# Designing a minibinder against a DUF6318 protein

How can a small protein grip a site that mixes hydrophobic side chains, exposed backbone and charges of both signs? It must bury nonpolar surface without leaving polar groups stripped of water and short of partners. Our target, a DUF6318 domain-containing protein from Geodermatophilaceae, poses this problem across several strands and their neighbouring helices and loops. All structures here are models, and every effect on binding comes from a computed interface score rather than an experiment.

Target sequence: MTRRWSLRLLACLGAGALVLTGCSEKQEASDALPSSSSAAPTEDELPPLGPEDMPMPEEARTQDAAGAEAFVRYYIDLINRTSTVMDAKPLRDLSDGCRDCDRIATNTEADGAAGHSYRGGEIEIASFPAPLLKESTASIALRINQAPLSVVDAAGQSIDGGSDAYTDLPAGIGLAWDASRSTWLMTDFTVG

Starting binder: DILEEFLREFQRADDEDRPPNFLFGPGRDADTEEDRRRRRRRIRESFRRFLYRMLDILREQEE

In silico complex, binder last:
Amino acid sequence: MTRRWSLRLLACLGAGALVLTGCSEKQEASDALPSSSSAAPTEDELPPLGPEDMPMPEEARTQDAAGAEAFVRYYIDLINRTSTVMDAKPLRDLSDGCRDCDRIATNTEADGAAGHSYRGGEIEIASFPAPLLKESTASIALRINQAPLSVVDAAGQSIDGGSDAYTDLPAGIGLAWDASRSTWLMTDFTVG
Amino acid sequence: DILEEFLREFQRADDEDRPPNFLFGPGRDADTEEDRRRRRRRIRESFRRFLYRMLDILREQEE
């Protein structure tokens, strides 16, 4: 009915200015773009995803049940990594609208900014039923265990915020396929 | 149908009045009973939405 995309000239991320990065002469309306590093020259190979110390495996980069399973296992590895390195950026980068993913990231960032760190708390998958696929989404109902978690302050003292171990927790996961990066994204991670 | 029953048990197993394990959750010292109840309701709602989504997918695939 109305124009669909026809106005991407103005607000569409300023994609038109991408070819002239590096020039400091930015014409306002079209060159207000920050450094747009999209379109890495590695067009023939998938750009690597995930942190350098834990790159996403290629088997997670397929839009099928096997890829969805591999992505979920990888994301849980990223959660466990986050509690070790106190860096939650990959959790945000590989999620979209996932409230609990954002909550984990936010809590980790706050603890890191306060000089706190974590001990234990590793999550392992207790059971992994086959993903249910519908169009560009996947849904998984799994069960997880979590080791006891301690929060320690900068002096190494245990403080509030930890938890006892949990066994056989039900977890619901929603994924959406992001064709632009050829990867799944977490859209829902509900632990009950 | 077996999957649906599994998912239903999934929801029932979470019936006790205790907080779920929140990964890296702050604010424990300020938690009142009312805050815990509110949080539990929110989690149950999220889980219920997930369950209905799964059931919808299964129903469509049975066609």

The binder has two helices joined by a long loop. Below, residues numbered up to 63 belong to the binder, and all higher numbers to the target. The starting binder is our first running best.

## 1. F24P and F47L

The design carrying F24P and F47L is inferior to the start by the score. In the loop, Phe24 lies against target Ile79, Ile104, Tyr118 and Leu149, while Phe47 in helix 2 covers Pro170, Ala171 and Thr190. The variant cannot be placed reliably on the target. Proline's restricted backbone or leucine's smaller surface could be responsible.

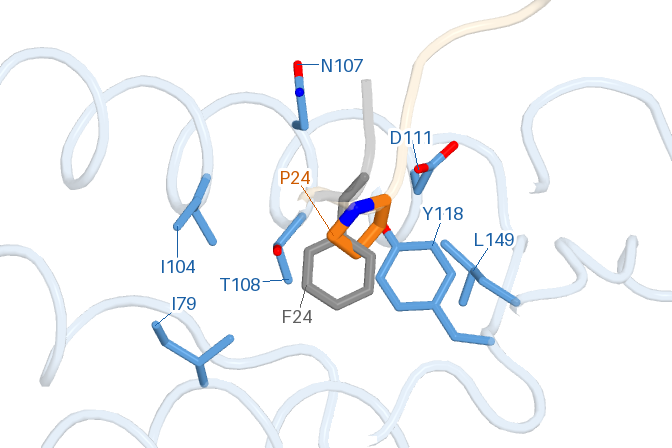
F24P near target Ile79, Ile104 and Leu149, with the old side chain gray, the new one orange and target residues blue. The close-ups each come from a single predicted structure, whose polar contacts are dashed; a bond that most other predictions lack is treated as absent in the text.

## 2. F10I and R53L

F10I with R53L is also inferior by the score. Phe10 in helix 1 originally touches target Pro170, and Arg53 in helix 2 forms a salt bridge with Asp188. The new contacts are uncertain, but leucine cannot replace that charge pairing.

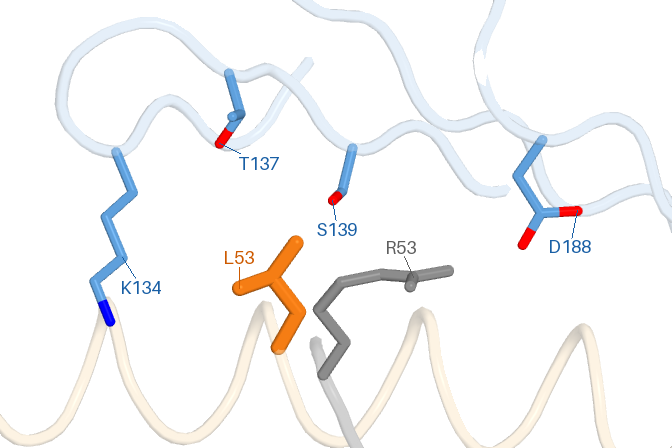
R53L overlaid on the earlier pose, near target Ser139 and Asp188.

## 3. F47V and F50W

Combining F47V and F50W gives a design that is inferior by the score. Phe50, a helical turn from Phe47, rests on the target strands at Ser139 to Ala141, Gly172 and Ile173. No dependable complex emerges. Valine may cover too little of this surface, or tryptophan may need too much room.

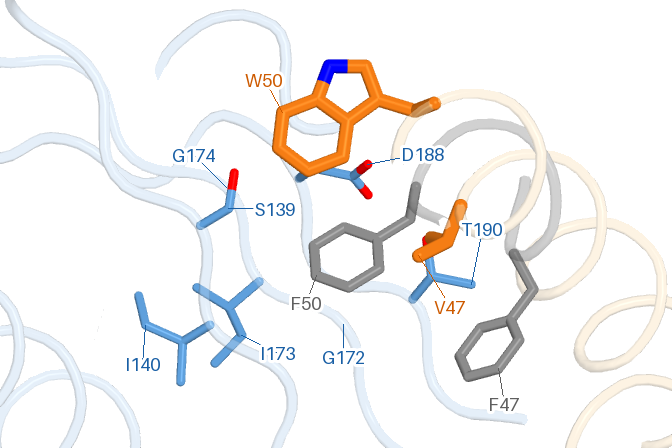
F50W and F47V overlaid on the earlier pose, near target Ile140, Gly172 and Thr190.

## 4. E60R and Q61I

By the score, E60R plus Q61I is inferior, so the start remains the running best. Near the end of helix 2, Glu60 pairs with target Lys134 and Gln61 hydrogen-bonds to the Leu133 backbone. Arginine reverses the charge and isoleucine has no polar side-chain group, though without a trustworthy pose we cannot say which matters.

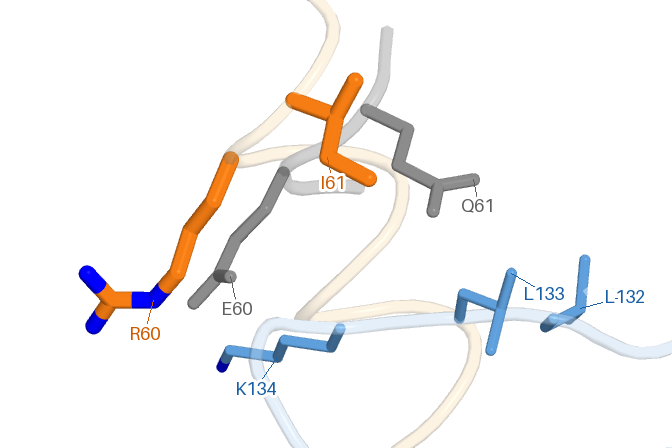
Q61I and E60R overlaid on the earlier pose, beside target Leu133 and Lys134.

## 5. N21D and F24G

With N21D and F24G, the design is far superior by the score and becomes the running best. Asn21 only grazes target Ser163 and Val191, and Asp21 has no lasting partner. Gly24 gives up phenylalanine's packing and its backbone hydrogen bond to Asn107.

These local contacts do not explain the gain. In helix 1, however, Ile2 now meets target Pro129 and Ala141, and Glu5 pairs with Arg143. Glycine's flexibility may let the binder settle differently, but neither mutation is tested alone. Both carry forward.

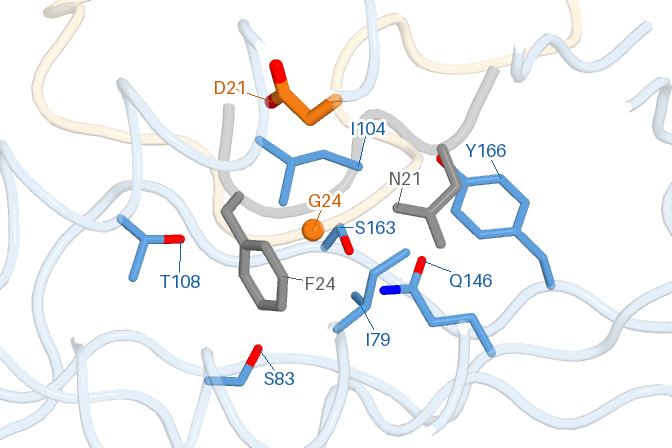
F24G and N21D, with target Ile79, Ile104, Gln146 and Ser163.

## 6. G24Y and F47M

G24Y with F47M is inferior to the new running best by the score. Tyr24 adds packing against target Ile104, Asn107 and Leu149. Meanwhile, Met47 keeps only Thr190 from a patch that includes Pro170, Ala171, Val191 and Gly192, and binder Phe6 loses Leu142 and Arg143. Extra loop packing apparently fails to offset these losses, and might contribute to them.

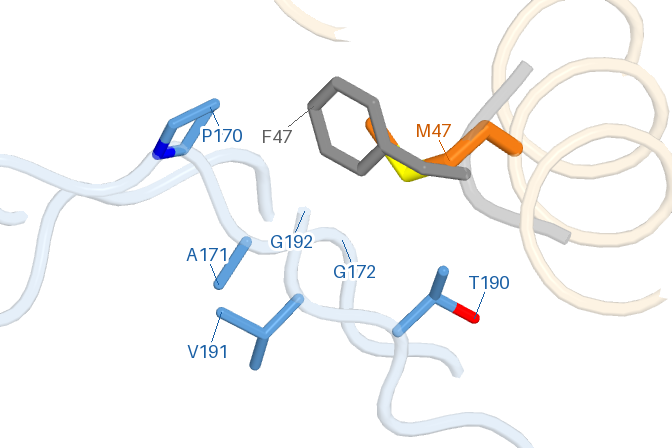
F47M among target Pro170, Ala171, Thr190 and Val191.

## 7. F50L and E60Q

The pair F50L and E60Q is far inferior by the score. It removes the ring lying across target Ala141 and Gly172, along with the charge facing Lys134, and the model finds no convincing placement. Branched leucine may fit the strands less well than a flat ring.

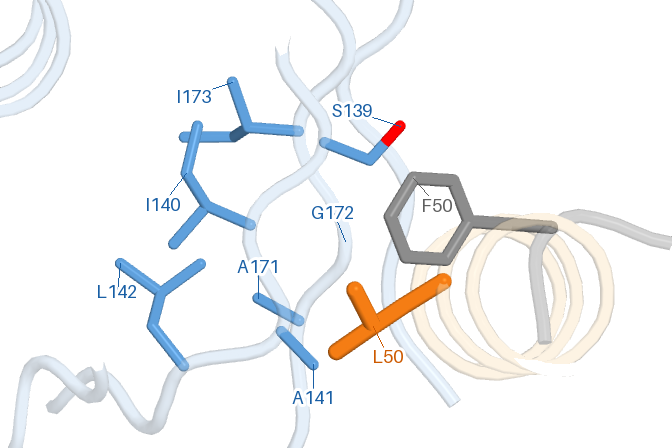
F50L overlaid on the earlier pose, against target Ala141, Gly172 and Ile173.

## 8. F22D and M54Q

Introducing F22D and M54Q makes the design far inferior by the score. Loop residue Phe22 nestles against target Ile144, Gln146 and Val191, and Met54 in helix 2 meets Leu132, Ser139 and Ala141. The variant's pose is unresolved, but burying polar replacements in these places would probably carry a desolvation cost.

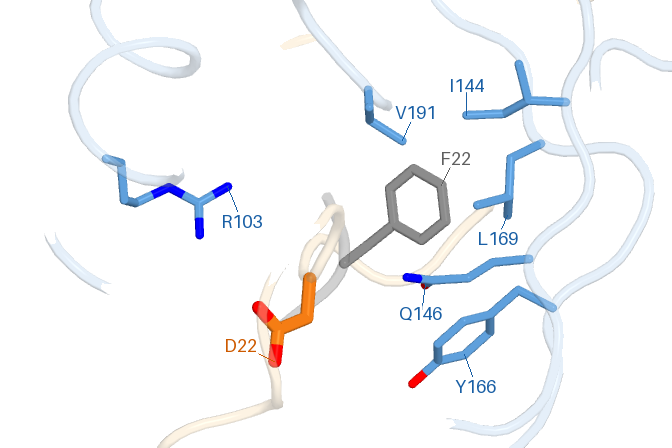
F22D near target Arg103, Ile144, Gln146 and Val191.

## 9. L23H and R44K

L23H together with R44K is far inferior by the score. Leu23 in the loop contacts hydrophobic target residues Ile104 and Phe189. His23 instead touches Ile79 and forms hydrogen bonds with Thr82 and Gln146, while the distant Glu5 salt bridge to Arg143 disappears. Neither side chain at position 44 in helix 2 steadily engages the target, so a histidine-driven rearrangement is the likelier cause. New hydrogen bonds do not guarantee improvement.

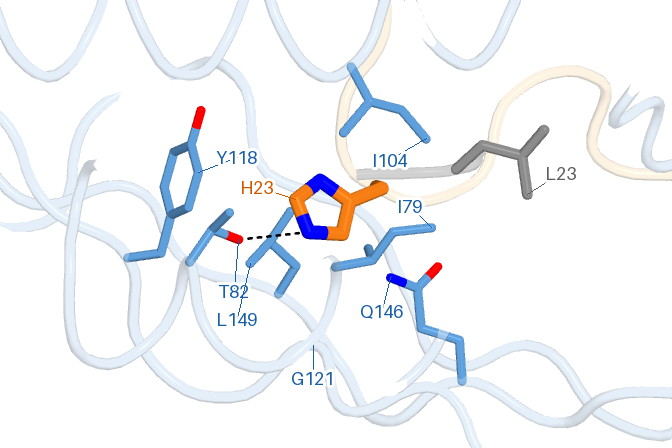
L23H among target Ile79, Thr82, Ile104 and Gln146.

## 10. E9Q and M54V

By the score, the E9Q and M54V design is far inferior. Glu9 in helix 1 pairs with target Arg143, an attraction that neutral glutamine would weaken. Valine has less reach than Met54 toward Leu132 and suits a helix less well. Either could matter, and no reliable pose helps us choose.

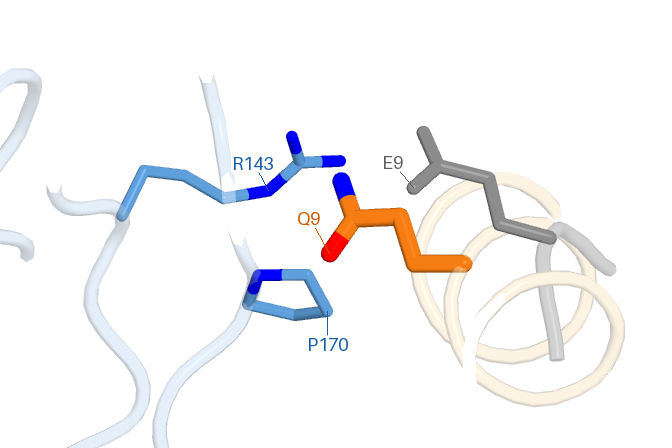
E9Q beside target Arg143 and Pro170.

## 11. R53A and L58K

R53A and L58K yield a design that is far inferior by the score. Alanine cannot bridge to target Asp188, and lysine puts a charge where Leu58, late in helix 2, meets hydrophobic Leu132. Both are plausible penalties, although the new arrangement is uncertain.

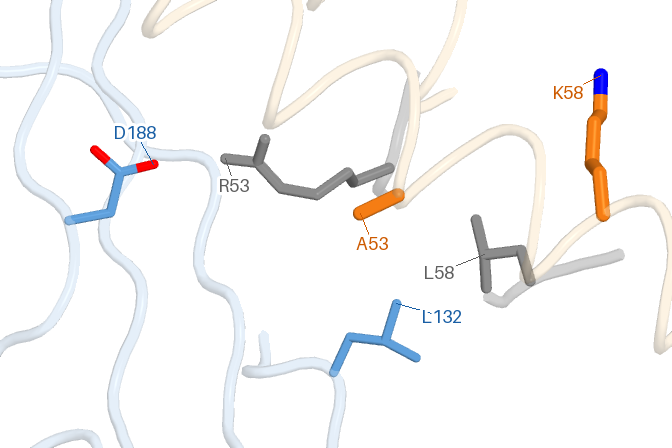
R53A and L58K overlaid on the earlier pose, with target Leu132 and Asp188.

## 12. L58Q and E60Y

L58Q with E60Y is about level by the score and is not kept. Gln58 only brushes target Leu132, and Tyr60 loses the Lys134 salt bridge without finding a steady partner. Binder Met54 gains Ile140. The two original contacts thus look dispensable, which shifts suspicion in design 7 toward F50L.

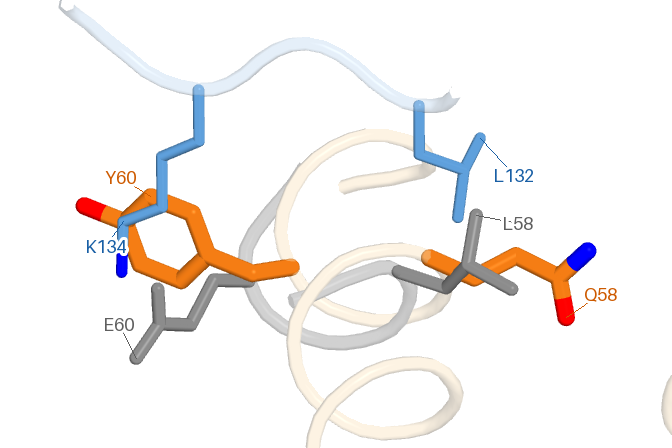
L58Q and E60Y beside target Leu132 and Lys134.

## 13. P20A and R42Y

The design with P20A and R42Y is superior by the score, and both mutations enter the running best. Arg42 in helix 2 lies against target Arg99, another positive residue. Tyr42 keeps that packing, removes the like charge and hydrogen-bonds to Asp100.

In the loop, Pro20 has no steady partner, whereas Ala20 lightly touches Tyr166. Its neighbours also gain contacts: Pro19 with Val191 and Gly192, and Asp21 with Ser163. Better charge matching, a better-seated loop or both may explain the result.

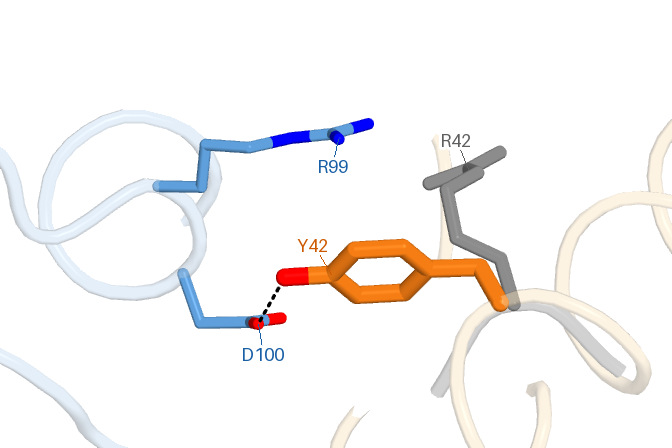
R42Y beside target Arg99 and Asp100.

## 14. L23A and M54A

Against this running best, L23A plus M54A is far inferior by the score. Leu23 now sits among target Ile79, Ile104, Ile123 and Gln146, while Met54 still covers Leu132, Ser139 and Ala141. Alanine probably underfills one or both sites, and the variant has no well-defined placement.

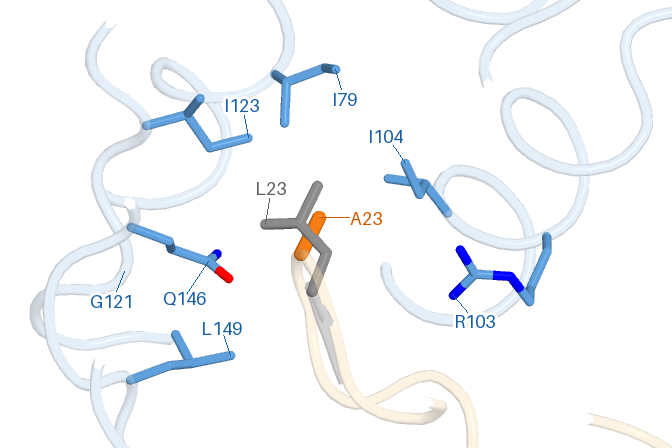
L23A among target Ile79, Ile104, Ile123 and Gln146.

## 15. G27P and I43L

G27P and I43L leave the score essentially unchanged, so neither carries forward. Loop position 27 skims target Asn107 as either residue. In helix 2, Leu43 meets Val191 more fully than Ile43 does, but binder Arg28 loses His116. These positions seem to tolerate some change.

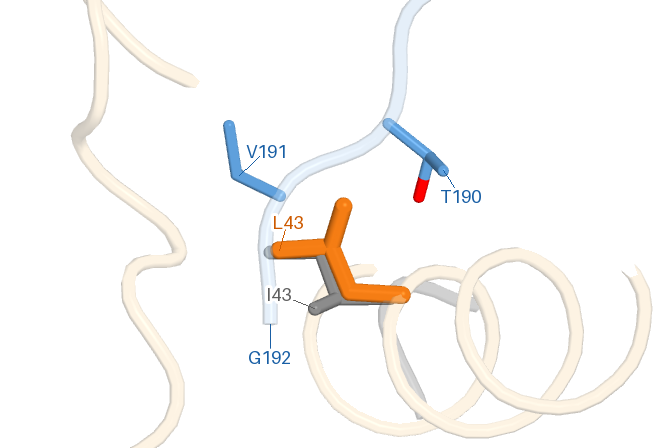
I43L near target Thr190, Val191 and Gly192.

## 16. F6M and F47H

F6M combined with F47H is far inferior by the score. Phe6 in helix 1 spans target Ala141, Leu142, Arg143 and Pro170, whereas Met6 scarcely reaches Ala141. His47 retains Pro170 and Thr190 and hydrogen-bonds to the latter's backbone, but loses Ala171, Val191 and Gly192. The Glu5 salt bridge also goes. Reduced packing across the strands is a likely explanation.

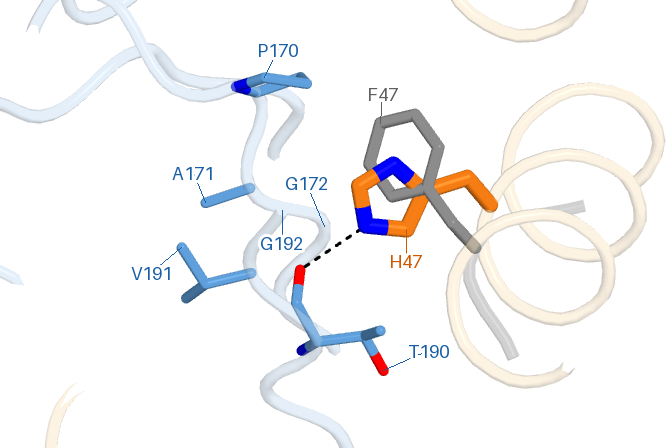
F47H among target Pro170, Ala171, Thr190 and Val191.

## What this target wants

Design 13 is the overall best. It carries P20A, N21D, F24G and R42Y, is far superior to the start by the score, and has a confidently predicted interface.

Final binder: DILEEFLREFQRADDEDRPADFLGGPGRDADTEEDRRRRRRYIRESFRRFLYRMLDILREQEE

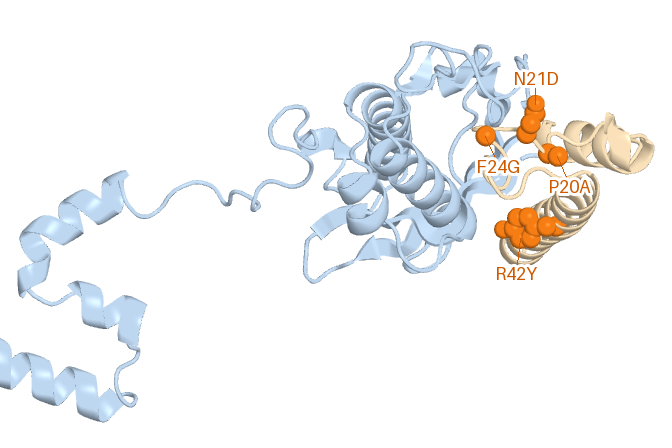
The final complex, with the target pale blue, the binder pale orange and side chains that differ from the start as orange spheres.

The predictions favor broad hydrophobic coverage of the target strands, supplied by binder Phe6, Phe47, Phe50 and the long, flexible Met54. In the loop, they favor aromatic Phe22 and aliphatic Leu23 as anchors, flanked by Ala20, Asp21 and a small Gly24. Around this core, they favor complementary polar groups: Glu5 and Glu9 facing target Arg143, Arg53 facing Asp188, and neutral Tyr42 beside Arg99 and Asp100. Binder positions 27, 43, 58 and 60 appear to allow some variation.

Because the mutations come in pairs, each positional preference is an inference. Taken together, the predictions argue against shrinking the hydrophobic anchors, making them polar, or removing the charges that face target Arg143 and Asp188.